Client: A phenylalanine at the very end of the chain marks the site on my target, V-type ATP synthase subunit F from Acholeplasmataceae.

The target sequence is: MKKHDLVAIGHNENVYVFNAIGIESLIASKEELINIINEKVELGAKIFFISQKFSEEVNEIRKTFDSSYPILLMLAMDEDELSVGVKDLAQNVEKATGIKLF

The starting minibinder is: MRLPAEEQKRRLTERLEEALRGDDPEEALREFVEFVFELNGLEDEDGEIQDIIVDAGEVLTILFRAALERARR

This is the structural model for those sequences.
């Protein structure tokens, strides 16, 4: 896994969890997002971990790429952004392991 | 791919459960990110790899939150 293959882009400092595991992490505005993604793709980035706060922008940006790359993965970086699917998964995990996640 | 999408999702859930039983959520997040990176190297026939990667986003969210909560303590 090369240093520039993975990029994380968030809306607040929570994105820096990815820095702790060796992934380049940036805070960006909605207006900056497309330019940052294009720049990193030119440098070889293949997978982006992006705050769900940018979901509208990511959906439009995804349409501008006609290949399976880059992969734009959205995740909730704030607790109040958690989807029903994530909450259901966390409940199933709590049922199986006894570990309450949120 | 020989494994159906439901079986792949079940395997992702099992991997998440195993990671959380360990006591190092940052390491679990790192290992799972590496797993997602390995998936992107596979041929994506009929969008099956993309569906798996979307399901991985939910697991990543949980591992991300676990790592964030550990860092706040």
């Amino acid at each position: 896994m090369k240093k520039h293959d993975l990029v994380a882009i968030g809306h607040n400092e929570n994105v820096y969890v990815f820095n702790a595991i060796g992934i380049e992490s940036l805070i960006a505005s909605k207006e900056e997002l497309i330019n940052i993604i294009n720049e990193k793709v030119e440098l070889g980035a293949k997978i982006f971990f992006i705050s769900q706060k940018f979901s509208e922008e990511v959906n439009e940006i995804r349409k501008t790429f006609d290949s399976s790359y880059p992969i734009l993965l959205m995740l909730a970086m704030d607790e109040d952004e958690l989807s029903v699917g994530v909450k259901d998964l966390a409940q199933n995990v709590e049922k199986a392991t006894g570990i309450k996640l949120f | 791919m020989r494994l159906p999408a439901e079986e792949q999702k079940r395997r992702l859930t099992e991997r998440l459960e195993e990671a959380l039983r360990g006591d190092d959520p940052e390491e679990a997040l790192r290992e799972f990110v590496e797993f997602v990176f390995e998936l992107n190297g596979l041929e994506d026939e009929d969008g099956e790899i993309q569906d798996i990667i979307v399901d991985a986003g939910e697991v990543l969210t949980i591992l991300f939150r676990a790592a964030l909560e550990r860092a706040r303590r």

How do they fit together?

Consultant: That phenylalanine, target F102, meets binder I62 on helix 3. Binder helix 1 lies along target L89 and V93, while helix 2 covers target I21, I47 and F49. Nothing here is measured in a lab: structures are predicted, and each effect is judged by a computed score.

Client: What happens with T13V/L20T/R65Y in the binder?

Consultant: The predicted effect is strongly negative. Originally, T13 and L20 on helix 1 touch target L89 and L101 respectively, and R65 on helix 3 hydrogen-bonds to the target's M77 backbone. The variant cannot be placed reliably, and no single substitution can be blamed.

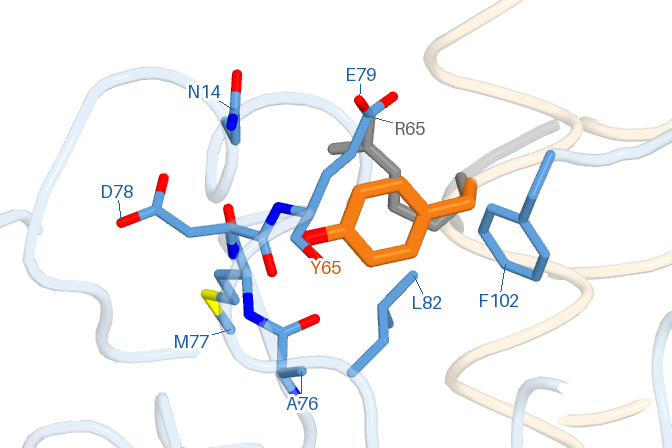
R65Y is shown near target M77, E79 and F102, with the old side chain gray, the new one orange and target residues blue. Here and below, any dashes link polar atoms that lie close in one sampled model; only those that persist from model to model count as bonds in the text.

Client: And E34M/F37S/F64L?

Consultant: Predicted binding is greatly reduced, with no dependable pose. In the starting binder, E34 touches target M1, F37 lies against target L6 and I47, and F64 nestles among target V17, F18, L75 and M77. Losing both rings plausibly costs hydrophobic packing.

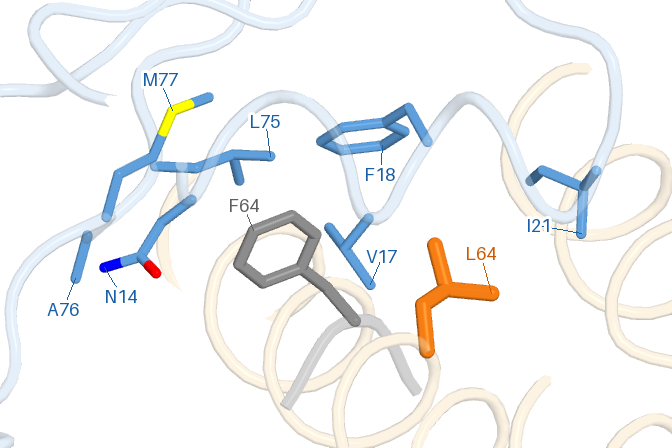
F64L is shown with target V17, F18, L75 and M77.

Client: What about R65Y alone?

Consultant: It is predicted to be helpful and gives us a new working design. Arginine bonds to the target's M77 backbone; tyrosine instead bonds to the backbone of target A76, D78 and E79 and reaches L82 and F102. A ring with a hydroxyl may suit this partly polar, partly greasy patch. The first trial's loss therefore seems to involve the helix 1 substitutions.

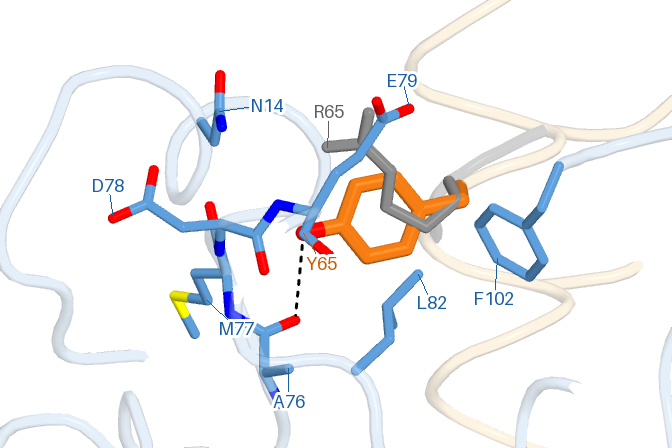
R65Y is shown with target A76, D78, E79, L82 and F102.

Client: How does F37V/G41A/G57S compare with that?

Consultant: Predicted binding is essentially unchanged, so the working design stays. Binder V37 keeps target M1, L6 and I47 but drops D5, suggesting a smaller hydrophobic group can serve. Binder A41 and S57 only graze target Y69 and M74 respectively.

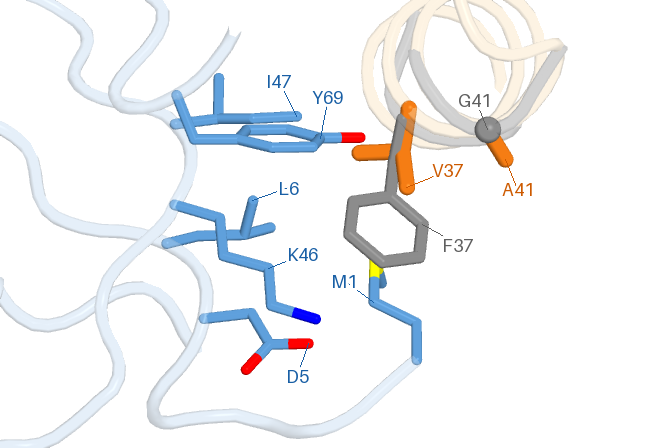
F37V/G41A is shown with target M1, L6, I47 and Y69.

Client: What does N40F/G57S/E69R do?

Consultant: The predicted effect is positive, and all three carry forward. On helix 2, F40 gives up asparagine's side-chain hydrogen bond to target Y69, keeps the backbone one, and adds target L73 to I47 and I71, a nonpolar patch that should suit a ring. Unlike the unengaged glutamate, binder R69 hydrogen-bonds to the backbone of target K100 and L101. Binder S57 makes only slight contact. This trial cannot divide the credit.

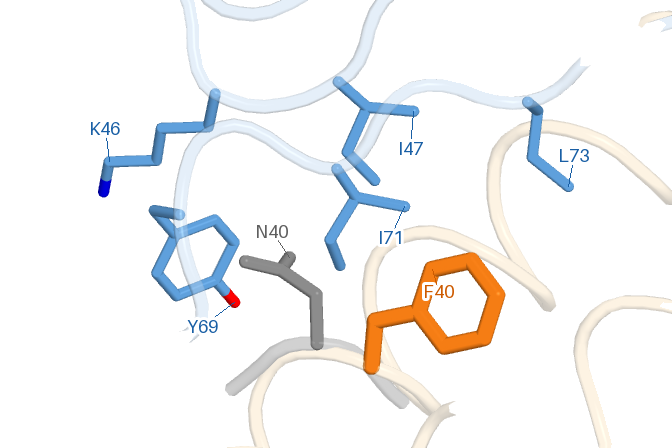
N40F is shown with target I47, Y69, I71 and L73.

Client: How does L60R/Y65V/R69Y fare?

Consultant: It is far inferior by the score, and its placement is uncertain. Binder L60 normally rests on target F49 and L75, where burying a charge is probably costly. The side chains at binder 65 and 69 that bond to the target backbone are also replaced.

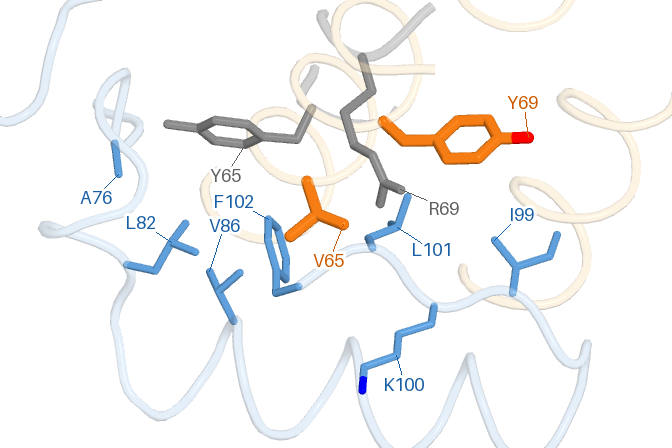
Y65V/R69Y is laid onto the earlier design's pose, near target A76, L82, L101 and F102.

Client: And D55H?

Consultant: It is predicted to be harmless, but brings no clear gain and is not kept. On helix 3, aspartate has no lasting contact, whereas histidine reaches target L89. An added contact need not improve a design.

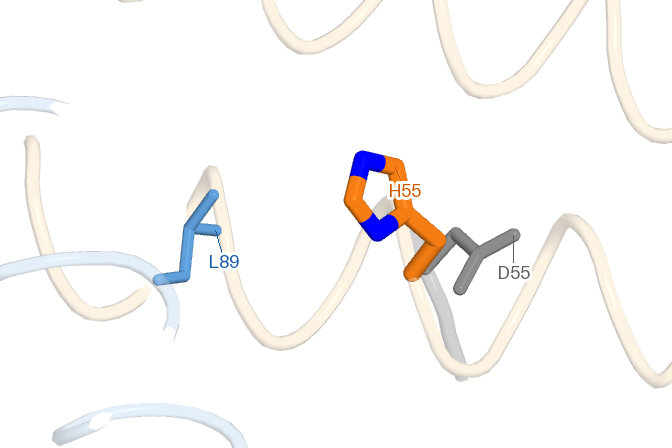
D55H is shown beside target L89.

Client: What comes of E17S/E26D/E34W?

Consultant: Predicted binding is sharply reduced. Binder E17 lies along target V93, A96 and T97, which the shorter serine hardly reaches, so lost packing may contribute. Binder D26 stays marginal and W34 still meets target M1. Elsewhere, binder Y65 loses packing against target A76 and M77, and binder R69 loses its bond to target L101.

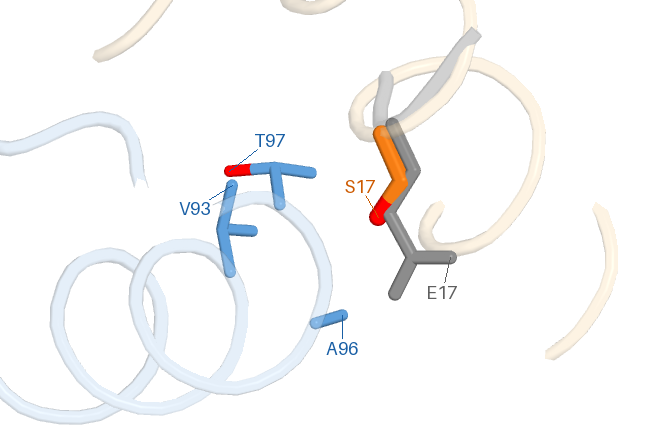
E17S is shown with target V93, A96 and T97.

Client: What about R69Y by itself?

Consultant: That substitution is predicted to be very harmful. Tyrosine still touches target L101 and hydrogen-bonds to target E79, but forfeits arginine's bonds to the K100 and L101 backbone. Arginine's long reach and hydrogen-bond donors probably suit the carbonyls of the target's tail better.

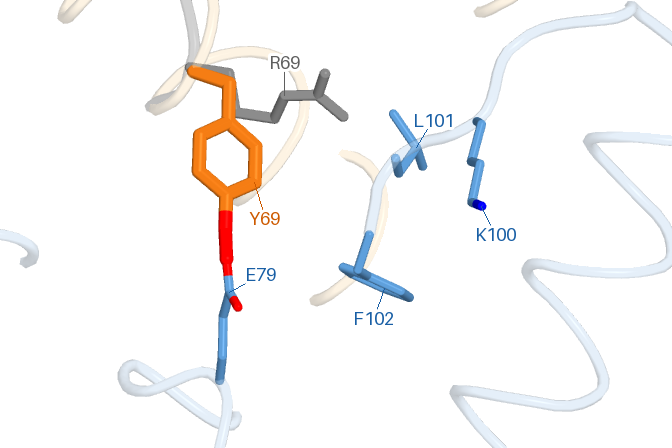
R69Y is shown with target E79, K100, L101 and F102.

Client: And E17I/F37V/Y65Q?

Consultant: The predicted effect is about neutral, so the working design stands. Binder I17 retains target V93 and T97, and binder V37 retains target L6 and I47. Binder Q65 covers less of the loop than tyrosine but keeps target A76, E79 and F102. Binder I62 gains target V86 and F102, which may compensate.

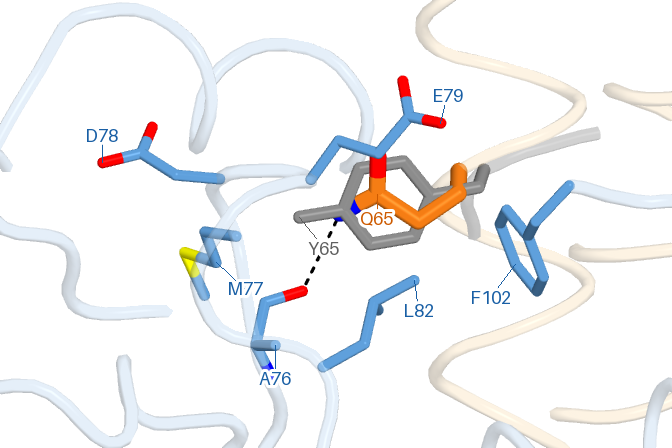
Y65Q is shown with target A76, E79 and F102.

Client: What is the result for L29R/F37W/V59N?

Consultant: The predicted effect is heavily negative, and no trustworthy pose emerges. Binder L29 ordinarily sits against target I21, an unlikely partner for a charge. Tryptophan might crowd target L6 and I47, while binder V59 only brushes target L89 to begin with. The cause remains unresolved.

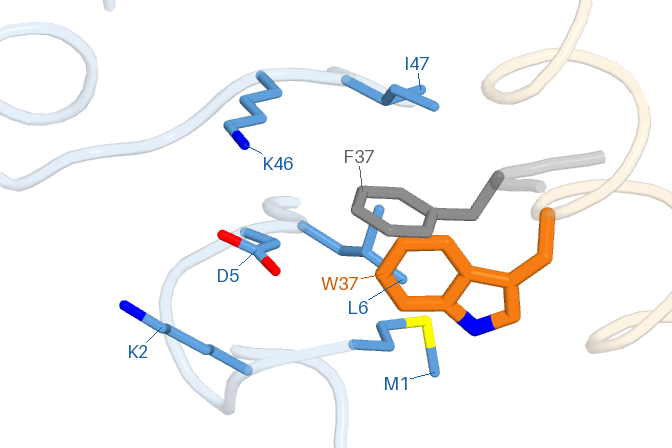
F37W is laid onto the earlier design's pose, near target M1, D5, L6 and I47.

Client: How about L68F?

Consultant: By the score, it is far inferior. Both side chains contact target N14 and V17 from helix 3, but binder R72 loses its hydrogen bond to target N14. The bulkier ring may disturb that neighboring bond.

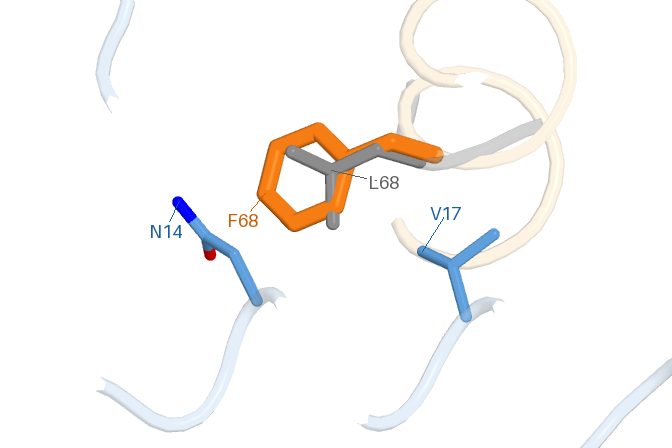
L68F is shown with target N14 and V17.

Client: What happens with V59A/Y65I?

Consultant: Predicted binding is improved, and both join the working design. Binder A59, like valine, only skims target L89. Binder I65 sheds tyrosine's hydrogen bonds but stays against target E79 and F102. Meanwhile binder T61 gains target A76, and binder I62 gains target V86 and F102. Helix 3 may seat better, although helix 1 loses some contacts; neither substitution is isolated.

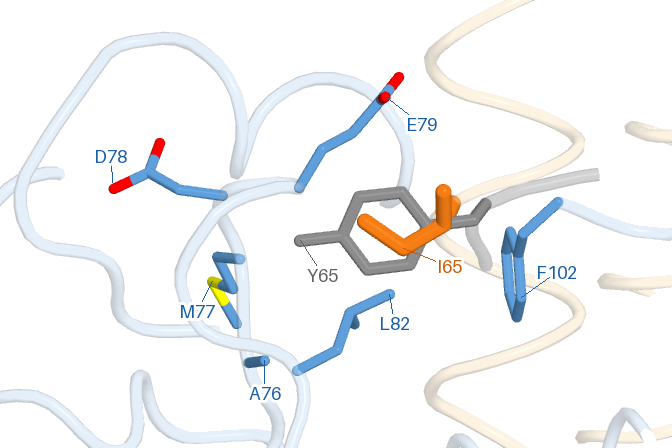
Y65I is shown with target A76, E79 and F102.

Client: And F40N/S57G/E58D?

Consultant: Together they are predicted to be highly harmful. Returning binder 40 to asparagine loses target L73, and shortening binder E58 loses target G85 while keeping V86. Binder 57 remains in faint contact. Reduced reach at 40 or 58 could explain the drop.

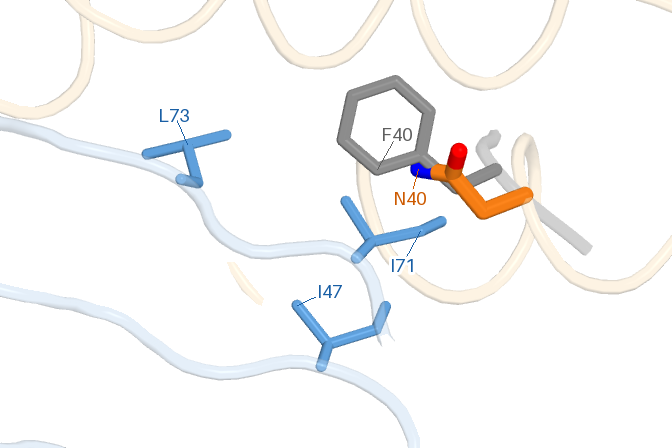
F40N is shown with target I47, I71 and L73.

Client: What does R30E/S57Q/I62F give?

Consultant: Predicted binding is much reduced. Binder E30 adds a salt bridge to target K3, and binder Q57 a hydrogen bond to the target's M74 backbone. However, binder F62 loses isoleucine's contacts with target V86 and L89, and binder E17 loses target V93. The fit against that target helix may matter more than the new polar bonds.

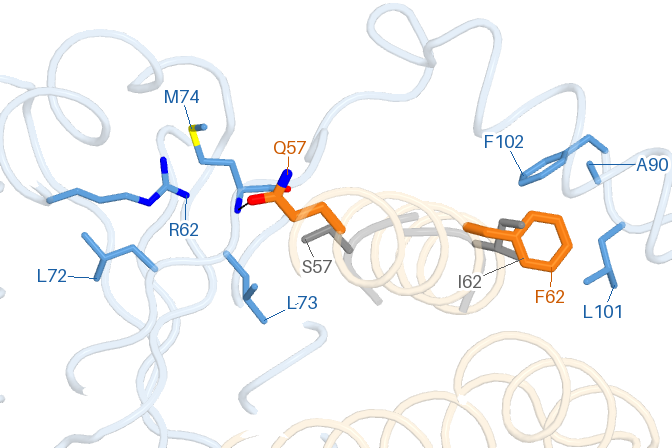
S57Q/I62F is shown with target L73, M74, A90 and F102.

Client: And G41A/I53Q/A66L?

Consultant: It is superior by the score and is kept. Binder A41 still only grazes target Y69, binder Q53 touches target I71 and L73 as isoleucine does, and binder L66 newly brushes target L101. Binder F40 loses its backbone bond to target Y69, and binder I62 loses target L101. These contacts do not explain the gain; alanine might stabilize helix 2 better than glycine.

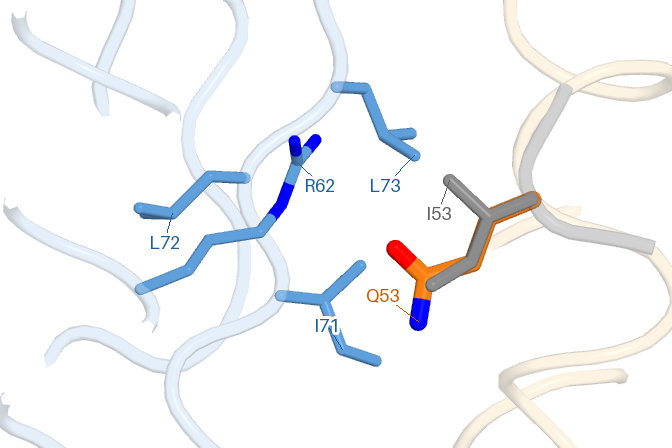
I53Q is shown with target R62, I71, L72 and L73.

Client: Which design is best overall?

Consultant: This working design, which carries N40F/G41A/I53Q/G57S/V59A/R65I/A66L/E69R. Its predicted binding is greatly improved over the start, and its interface is confidently modelled.

Its sequence is: MRLPAEEQKRRLTERLEEALRGDDPEEALREFVEFVFELFALEDEDGEIQDIQVDASEALTILFILALRRARR

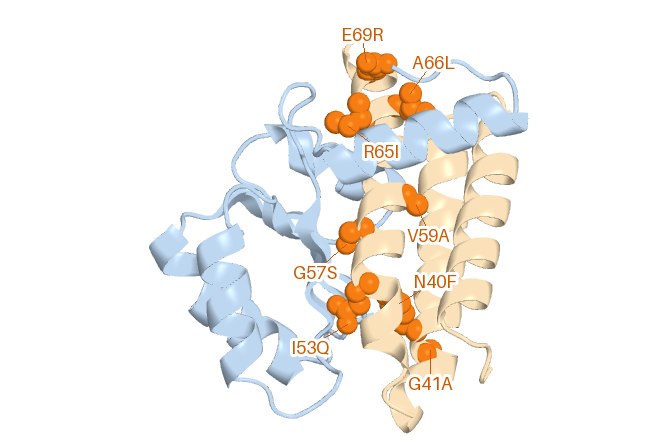
The whole final complex is shown with the target pale blue, the binder pale orange and side chains that differ from the start as orange spheres.

Client: So what does this target want from a binder?

Consultant: The predictions favor broad hydrophobic contact. On helix 3, L60 covers target F49 and L75, I62 meets target L89 and F102, and F64 sits against target V17, F18 and M77. Helix 2 supplies L29 for target I21, phenylalanine or valine at 37 for target L6 and I47, and F40 for target I71 and L73. On helix 1, position 17 seems to need enough length to reach target V93 and T97.

At the polar edges, they favor binder R69 for the target's L101 backbone and E79, and binder L68 with R72 beside target N14. At binder 65, tyrosine beats arginine, and isoleucine paired with A59 does better still.

They argue most directly against tyrosine at binder 69 and phenylalanine at 68. Less certainly, since these come in combinations, they disfavor arginine at 29 or 60, serine at 17 or 37, and an aromatic ring at 62.